# Antibody recognition of a bacterial RNA-binding protein

A glutamate at the start of a helix stood out on the target, an RNA-binding protein from Gammaproteobacteria. The starting antibody Fv met it with both aromatic side chains and backbone. All structures and binding outcomes described here were predicted by computation, and none came from an assay.

Target sequence: MSLTPEQKKQLRTIGHKLNPIVTVAGKGLTENLQLEVDRALDDHELIKVKFAVGEREIKKQLIQELCTIVECTLVQEIGNIALIYRKALEPNPKLSNLLR

Starting antibody: VH: QVQLVQSGAEVKKPGASVKVSCKASGYTLTDDVINWVRQATGQGLEWMGWMNFKTGVTGYAQKFQGRVTMTRNTSISTAYMELSSLRSEDTAVYYCARPERSGRRIALFAFDVWGQGTTVTVSS VL: QSVLTQPPSVSAAPGQKVTISCSGSSSITDDNFVYWYQQLPGTAPKLLIYSNNKRASGIPDRFSGSKSGTSATLGITGLQTGDEADYYCGTYADGGIIFGVFGGGTKLTVL

The predicted pose of the binder on its target:
């Protein structure tokens, strides 16, 4: 199920104050980075990922690859930062950026 | 039983195109990623690219950029790989494969289900 | 470009142990995982090992995988004549975006 425009707006509002917790650099989407993002989405549900890559089209492809791999939704792309969302199966009230 | 069933063997002339199908049997392709891998006779495996079945987003190996197109028909759970401007060195068995999941992550290179293969012969 | 190097062939007697190496100075790093496939003659490849050392479903524990530095190893103990096959390693290559790469394959002969 895709997010409604209203749901995306709410997530952008929550995400405004978040700092990136993962950086994708010149090595791209390494499998350890993929595991880190997967765990971060389970814990926090809404996160920012920084893409420290020089080419705009490479960045866009990497965002699509990441969202495919971890089955998340791209909420917003802000310069080199992607705000991504995946609802946790068992949200943690101490860690979820939607609940804390 | 979960299977990927591919279309039958093809014989093509140089310069033509071939379109190989890959259909899920025993389940419905919804959130899978379909990879395509080929193997020339007596040679090793060569990865061609992947396609997100839900969104249609693709990533192609550089060698095949401009000649390969991966598509799908979601209503019949079928993925397609089309290779154009065929040459004799494209003679190979073409496989579709899907990755296993590791929790909620796709383990993108852990291909646990493979199609039976489609032989494409390119000859003049 | 990324290359995974495997010996072209290895052999051992039934009941013995064999190892198959996979080397890739730019393709195998601390940050990526190696996968292993078995291909019996005339069949599609079959996943043996994923994520360096995890066995795929239904794979007996006499198959093992490991990764160290820029190399990975498939180990097979208690060799059986039915293990005679081609074995491929694979991984993601670092090119700024994801792309897959396979080794050239190793033919295992059980003598």

Residues are numbered sequentially along each chain, not by an antibody scheme. The glutamate, target Glu31, faced the light chain. The heavy chain covered the target helix running through Gln61, Glu65, Thr68 and Ile69, and extended arginines toward target Asp42 and Glu71. Each trial was made from the best design so far, called the parent sequence, and compared with it.

## Trial 1: Heavy-chain L108N / light-chain D94H

Heavy-chain Leu108, in CDR-H3, rested against target Ile69, while light-chain Asp94, in CDR-L3, grazed the target loop from Gly26 to Gly28. With L108N/D94H, the antibody was predicted to bind far more weakly.

Asn108 still touched Ile69, and His94 lay against target Lys27 and Thr30, hydrogen-bonding to the lysine's backbone. Heavy-chain Val33 reached target Thr68, but heavy-chain Arg101 lost its salt bridge to target Glu71. That loss, or the placement of a polar amide against isoleucine, may have outweighed the gains.

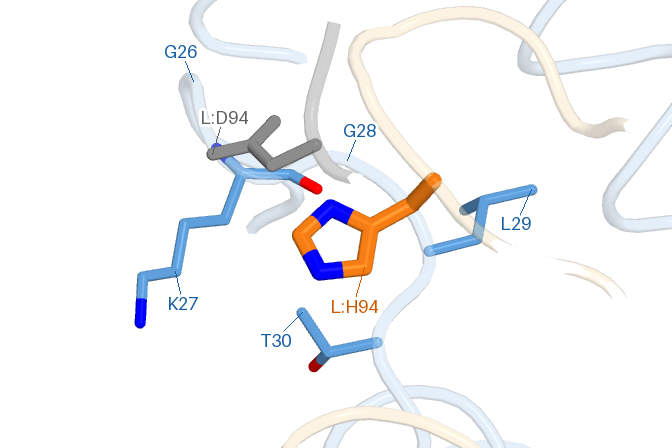
Light-chain D94H beside target Gly26 to Thr30, with the old side chain gray, the new one orange and target residues blue. In every panel, a dashed line is a polar contact in that particular model; some don't hold up in repeat predictions, and the text doesn't count them.

## Trial 2: Heavy-chain N52S

N52S shortened heavy-chain Asn52, a CDR-H2 residue that lay against target Thr68 and hydrogen-bonded to it. The variant was a much poorer predicted binder.

No reliable bound arrangement emerged. Serine can also form hydrogen bonds, but probably lacked the reach and geometry of the amide.

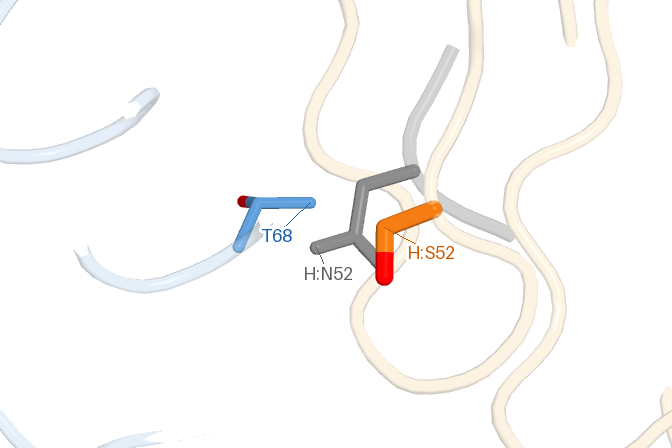
Heavy-chain N52S beside target Thr68.

## Trial 3: Heavy-chain T55N / light-chain F33L

Heavy-chain Thr55, in CDR-H2, had no lasting target contact, whereas light-chain Phe33, in CDR-L1, leaned on target Glu31 and Leu35. The T55N/F33L variant was predicted to bind more tightly and became the parent sequence.

Asn55 also stayed off the target, Leu33 touched only Glu31, and light-chain Ile98 stopped packing against target Glu65. These contacts did not explain the gain. A smaller side chain may have fitted better beside Glu31, but neither change was tested alone.

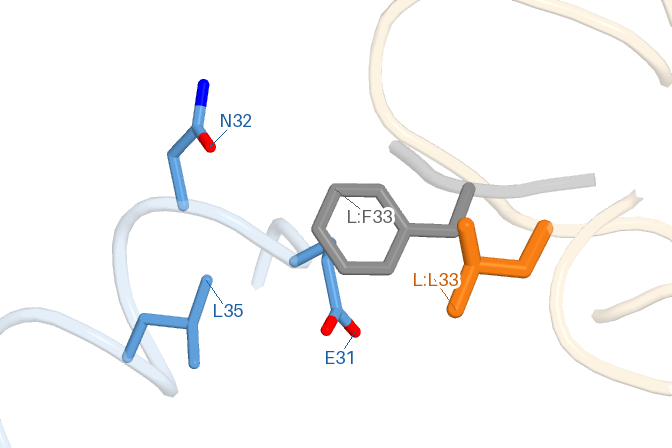
Light-chain F33L with target Glu31, Asn32 and Leu35.

## Trial 4: Heavy-chain D31Y/I106H

Heavy-chain Asp31, in CDR-H1, only brushed target Glu71. Heavy-chain Ile106, in CDR-H3, packed against that glutamate and shared a backbone hydrogen bond with target Ile69. D31Y/I106H gave a far poorer predicted binder.

The complex could not be modelled with confidence. Either new ring might have disturbed the close approach that backbone pairing requires.

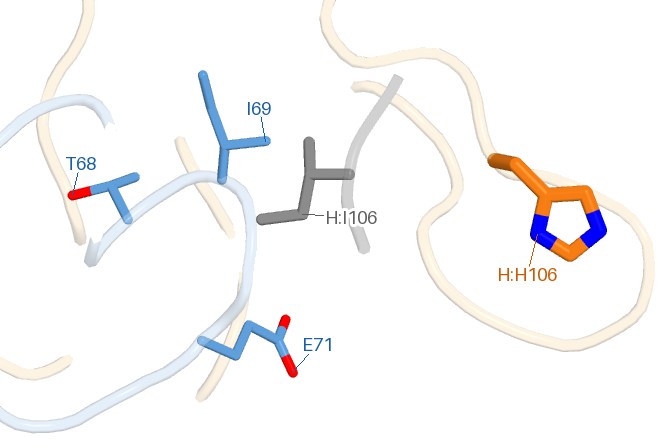
Heavy-chain I106H, overlaid on the parent's pose, with target Thr68, Ile69 and Glu71.

## Trial 5: Heavy-chain K54N / light-chain G96Y

Heavy-chain Lys54, in CDR-H2, skimmed target Met1, and light-chain Gly96, in CDR-L3, lay just within reach of target Gly26, Gly28 and Leu62. After K54N/G96Y, the antibody was predicted to bind much more weakly.

Its placement became uncertain. Tyrosine may have denied the loop a shape available to glycine, although removing a positive charge facing an acidic target could also have mattered.

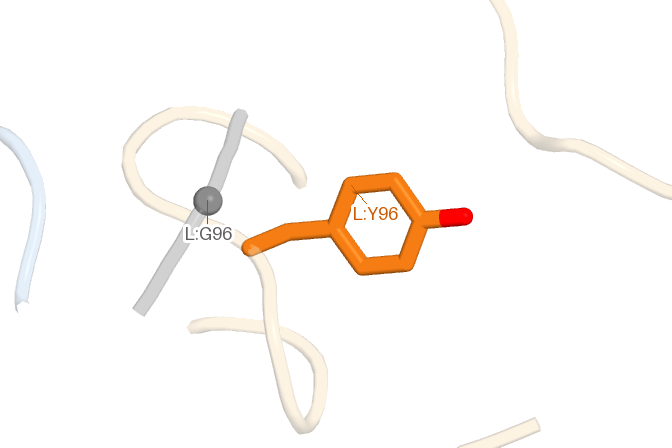
Light-chain G96Y, overlaid on the parent's pose, with no target residue close enough to draw.

## Trial 6: Heavy-chain R104P

Heavy-chain Arg104, in CDR-H3, formed a salt bridge with target Asp42 and hydrogen-bonded to the backbone of target Lys87. It also lay against target Leu89 and, despite their like charges, Arg86. R104P produced a far poorer predicted binder.

No dependable complex was found. Proline offers neither the charge nor the reach of arginine, and may also have distorted the loop.

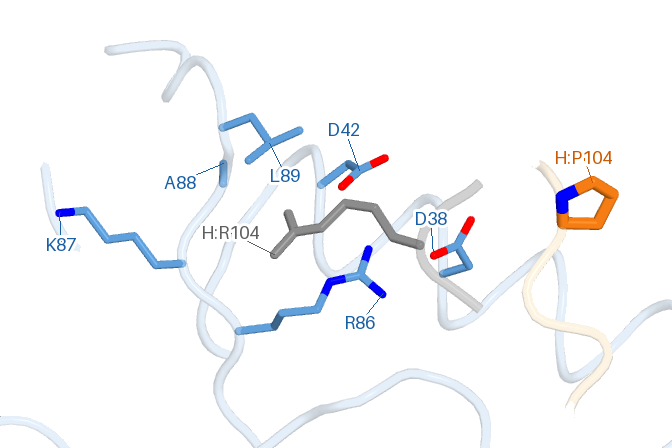
Heavy-chain R104P, overlaid on the parent's pose, with target Asp42, Arg86, Lys87 and Leu89.

## Trial 7: Heavy-chain W50R

W50R replaced the CDR-H2 tryptophan whose ring covered target Glu65 and Thr68. This variant was predicted to bind far more weakly.

It had no well-defined position on the target. Although arginine could in principle pair with Glu65, the broad indole surface apparently suited this helix better than a flexible, charged chain.

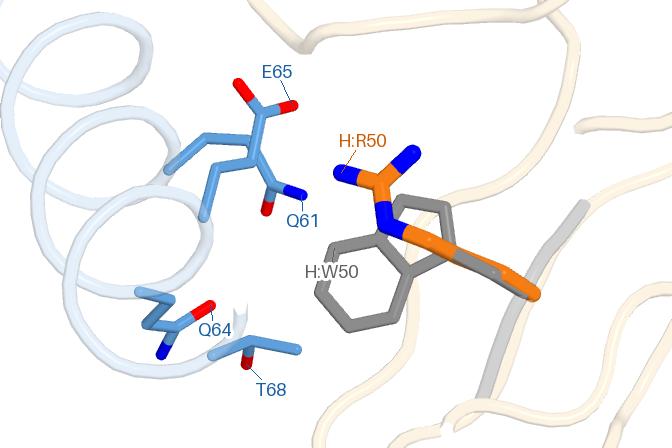
Heavy-chain W50R, overlaid on the parent's pose, with target Gln61, Gln64, Glu65 and Thr68.

## Trial 8: Heavy-chain R104Y

R104Y put an aromatic ring in place of the arginine that spanned target Asp42, Arg86, Lys87 and Leu89. The result was a much poorer predicted binder.

Tyr104 found no steady partner. Neighbouring heavy-chain Arg105 left target Glu31, Gln34 and Leu35 for salt bridges with target Asp38 and Glu71. Together with R104P, this suggested that position 104 depended on arginine's long, charged, hydrogen-bonding side chain, and that new salt bridges nearby were no substitute.

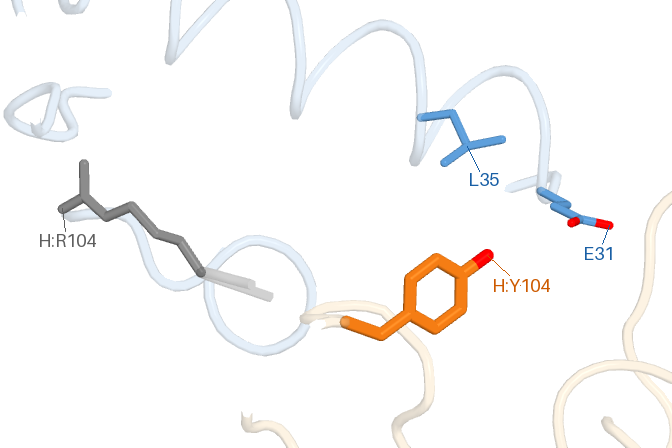
Heavy-chain R104Y, with the parent overlaid on the new pose, near target Glu31 and Leu35.

## Trial 9: Light-chain I98L

Light-chain Ile98, in CDR-L3, touched target Leu29 and hydrogen-bonded through its backbone to target Glu65. I98L made a better predicted binder, and the change was carried into the parent sequence.

Leu98 kept both interactions and also packed against Glu65. Moving the side-chain branch one carbon outward probably improved the fit while preserving size and hydrophobicity.

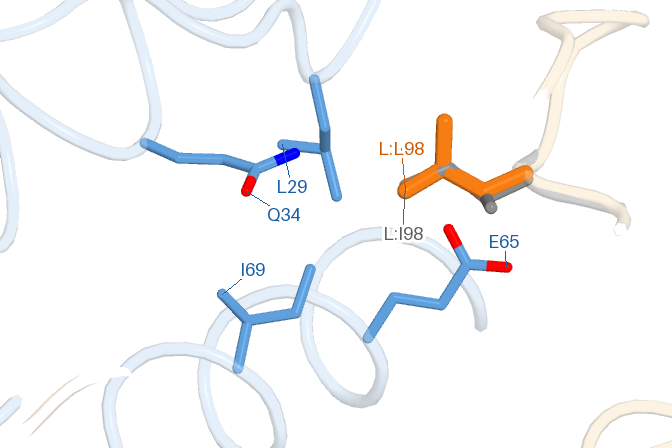
Light-chain I98L with target Leu29, Gln34, Glu65 and Ile69.

## Trial 10: Light-chain G96L/I97F

In the new parent sequence, light-chain Gly96 grazed target Ile58 and Leu62, and light-chain Ile97 sat against target Gln61 and Leu62. The G96L/I97F variant was predicted to bind more weakly.

Leu96 met target Gly26 and Ile58, while Phe97 spread across target Ile58, Gln61, Leu62 and Glu65. The wider contact may have come at the cost of a strained loop.

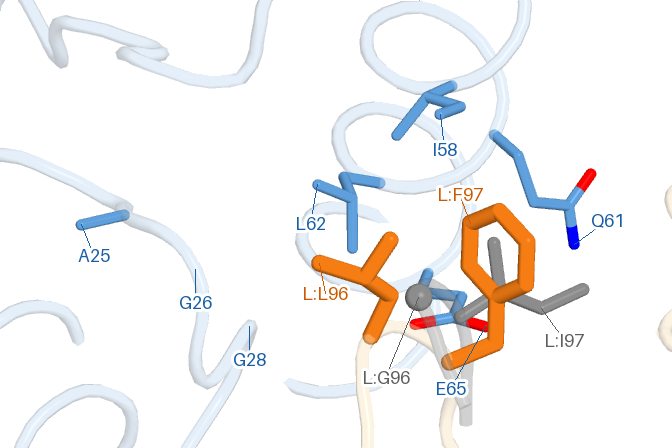
Light-chain G96L/I97F with target Gly26, Ile58, Gln61, Leu62 and Glu65.

## Trial 11: Heavy-chain F53P / light-chain I97F

Heavy-chain Phe53, in CDR-H2, made no persistent target contact, while light-chain Ile97 touched target Gln61 and Leu62. F53P/I97F yielded a far poorer predicted binder.

The bound geometry was unresolved. Proline might have reshaped the loop carrying heavy-chain Asn52, but its effect could not be separated from that of Phe97.

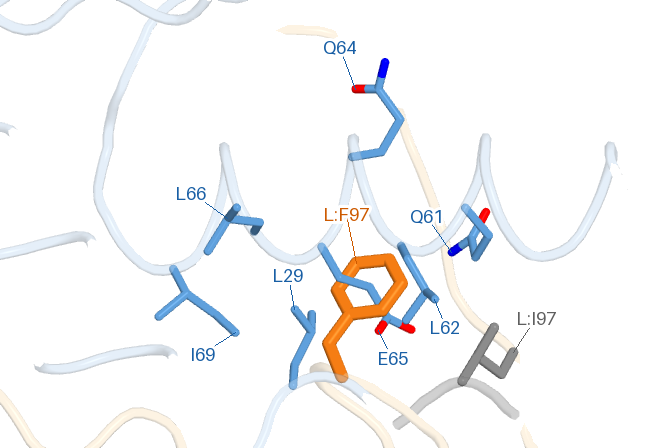
Light-chain I97F, overlaid on the parent's pose, with target Gln61, Leu62 and Glu65.

## Trial 12: Heavy-chain R101N/R104Q

Heavy-chain Arg101 and Arg104 formed salt bridges with target Glu71 and Asp42, respectively. With the neutral amides of R101N/R104Q, the antibody was predicted to bind much more weakly.

No convincing complex emerged. Polarity without positive charge seemed insufficient for CDR-H3, though the sensitivity of position 104 left Arg101's own importance uncertain.

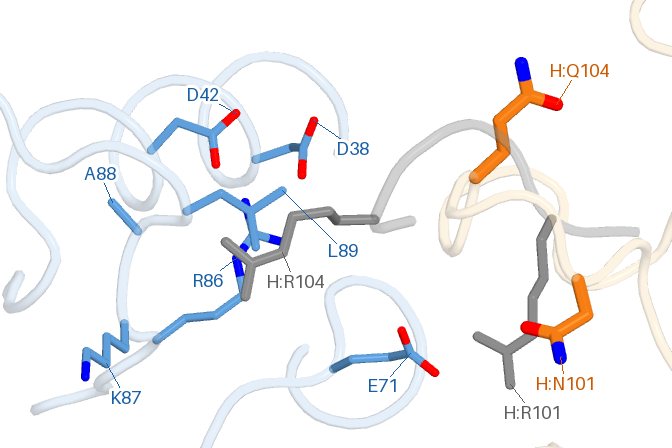
Heavy-chain R101N/R104Q, overlaid on the parent's pose, with target Asp42, Glu71 and Arg86.

## Trial 13: Light-chain Y92L/G96L

In CDR-L3, light-chain Tyr92 hydrogen-bonded to target Glu31, and light-chain Gly96 lightly touched target Ile58 and Leu62. Y92L/G96L was a much poorer predicted binder.

Leu92 had no stable contact, while Leu96 lay against target Gly26, Val53, Ile58 and Leu62. Losing the tyrosine hydroxyl, the glycine's flexibility, or both probably cost more than the added packing returned.

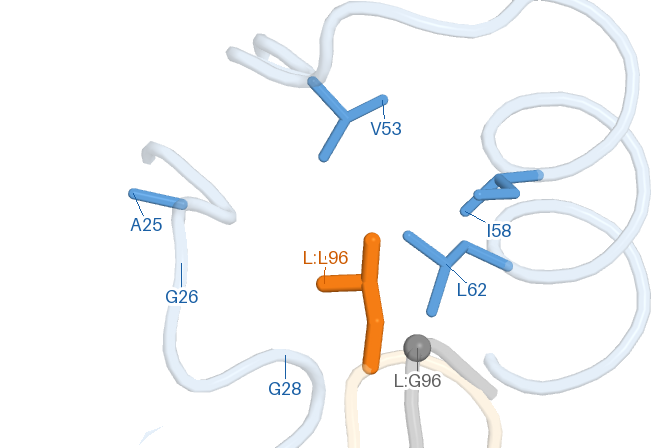
Light-chain G96L with target Gly26, Val53, Ile58 and Leu62.

## Trial 14: Light-chain D30V/I97F

Light-chain Asp30, in CDR-L1, had no regular target partner, while light-chain Ile97 rested on target Gln61 and Leu62. With D30V/I97F, the antibody was predicted to bind more weakly.

Val30 likewise stayed off the target. Phe97 kept Gln61 but exchanged Leu62 for target Ile58. The ring may have fitted this loop less well, although an indirect effect of Val30 remained possible.

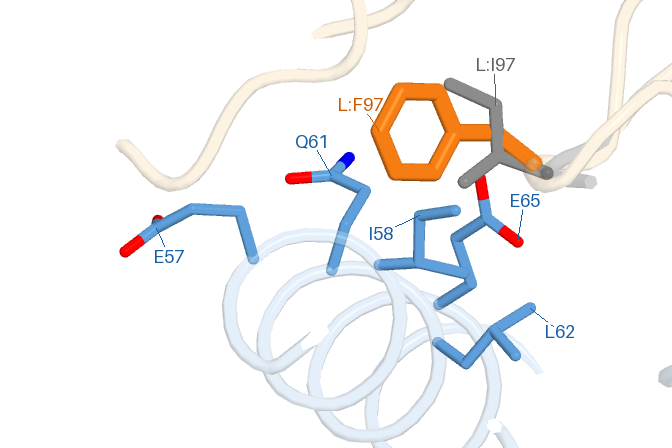
Light-chain I97F with target Ile58, Gln61 and Leu62.

## Trial 15: Heavy-chain N52S/L108P

Heavy-chain Asn52 hydrogen-bonded to target Thr68, and heavy-chain Leu108 lay against adjacent target Ile69. A far poorer predicted binder resulted from N52S/L108P.

The antibody could not be placed reliably. N52S alone had done the same in an earlier parent sequence, so the trial revealed little about Pro108.

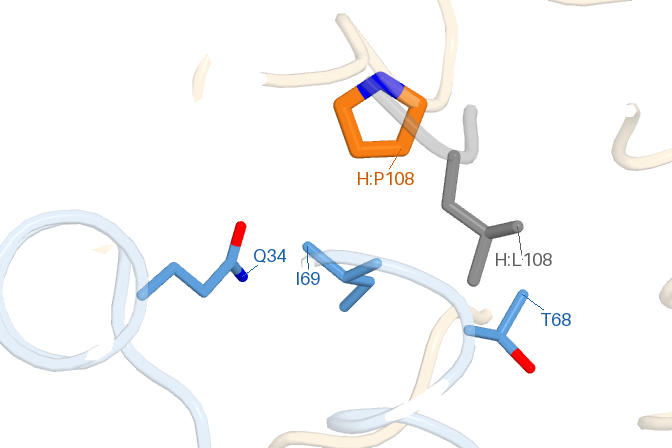
Heavy-chain L108P, overlaid on the parent's pose, with target Gln34, Thr68 and Ile69.

## Trial 16: Light-chain G96L

G96L alone added a side chain where light-chain Gly96 had skimmed target Ile58 and Leu62. The variant was predicted to bind far more weakly.

Leu96 contacted target Gly26 and Ile58, but heavy-chain Arg104 lost its salt bridge to target Asp42, light-chain Tyr92 its hydrogen bond to target Glu31, and light-chain Ile97 its contact with target Leu62. Bulk here probably shifted how the antibody sat. The milder loss in trial 10 suggested that Phe97 had partly compensated.

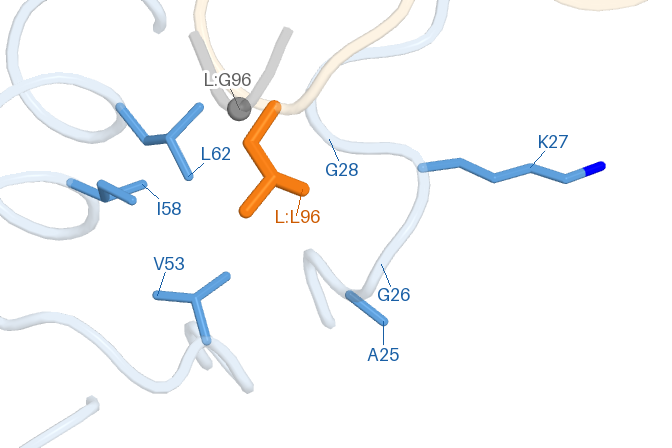
Light-chain G96L with target Gly26, Lys27, Ile58 and Leu62.

## Trial 17: Light-chain Y92P/I97F

Light-chain Tyr92 supplied a hydrogen bond to target Glu31, and light-chain Ile97 met target Gln61 and Leu62. Y92P/I97F made the antibody a much poorer predicted binder.

No trustworthy arrangement was obtained. Proline lacks the hydroxyl and could have bent CDR-L3, though Phe97 may have contributed.

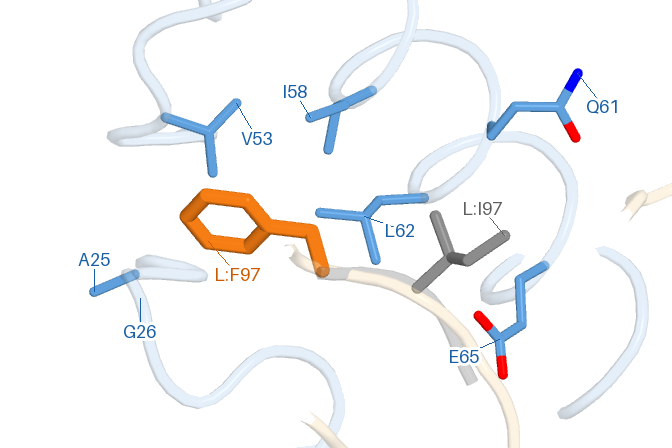
Light-chain I97F with target Ile58, Gln61, Leu62 and Glu65.

## Trial 18: Heavy-chain T58Q/R105H

The backbone of heavy-chain Thr58, in CDR-H2, hydrogen-bonded to target Gln61. Heavy-chain Arg105 formed a salt bridge with target Glu31, hydrogen-bonded to target Gln34 and lay along target Leu35, Asp38 and Val70. T58Q/R105H was predicted to bind far more weakly.

Gln58 made no lasting contact, and His105 touched only target Ile69. Light-chain Tyr92 also lost its bond to Glu31, and light-chain Ile97 its contact with target Leu62. Shorter and mostly neutral, histidine probably could not sustain the arginine's network, although neither change was isolated.

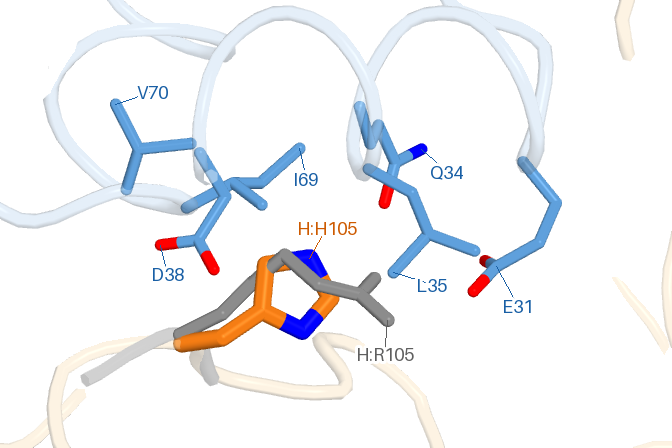
Heavy-chain R105H with target Glu31, Gln34, Leu35, Asp38 and Ile69.

## What the target favored

The best design came from trial 9. It carried heavy-chain T55N and light-chain F33L/I98L, and was predicted to bind far more tightly than the starting antibody, with a confidently modelled interface.

Final sequence: VH: QVQLVQSGAEVKKPGASVKVSCKASGYTLTDDVINWVRQATGQGLEWMGWMNFKNGVTGYAQKFQGRVTMTRNTSISTAYMELSSLRSEDTAVYYCARPERSGRRIALFAFDVWGQGTTVTVSS VL: QSVLTQPPSVSAAPGQKVTISCSGSSSITDDNLVYWYQQLPGTAPKLLIYSNNKRASGIPDRFSGSKSGTSATLGITGLQTGDEADYYCGTYADGGILFGVFGGGTKLTVL

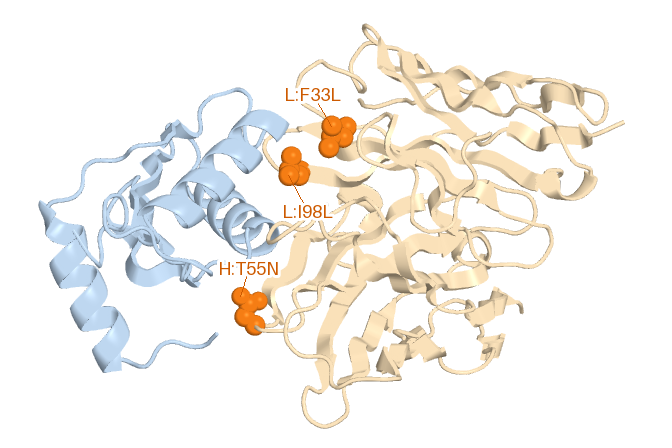
The final complex, with the target pale blue, the antibody pale orange and side chains differing from the start as orange spheres.

The predictions favored long, positive CDR-H3 side chains facing the target's acids: heavy-chain Arg104 at target Asp42, Arg105 at target Glu31 and Arg101 at target Glu71, with the clearest evidence for Arg104. Against target Glu65 and Thr68, they favored the broad ring of heavy-chain Trp50 and the amide of Asn52. Hydrophobic heavy-chain Ile106 and Leu108 covered target Ile69.

In the light chain, they favored leucine at position 98, against target Leu29 and Glu65, and glycine at 96. Support for hydrogen-bonding Tyr92 and aliphatic Leu33 and Ile97 came only from paired changes, as did support for heavy-chain Asn55.

The predictions disfavored removing the CDR-H3 charges, shortening heavy-chain Asn52, exchanging heavy-chain Trp50 for arginine and adding bulk at light-chain position 96. Every variant with a new loop proline was also a far poorer predicted binder. Modest changes that preserved the polar network fared better than larger side chains that added local contact.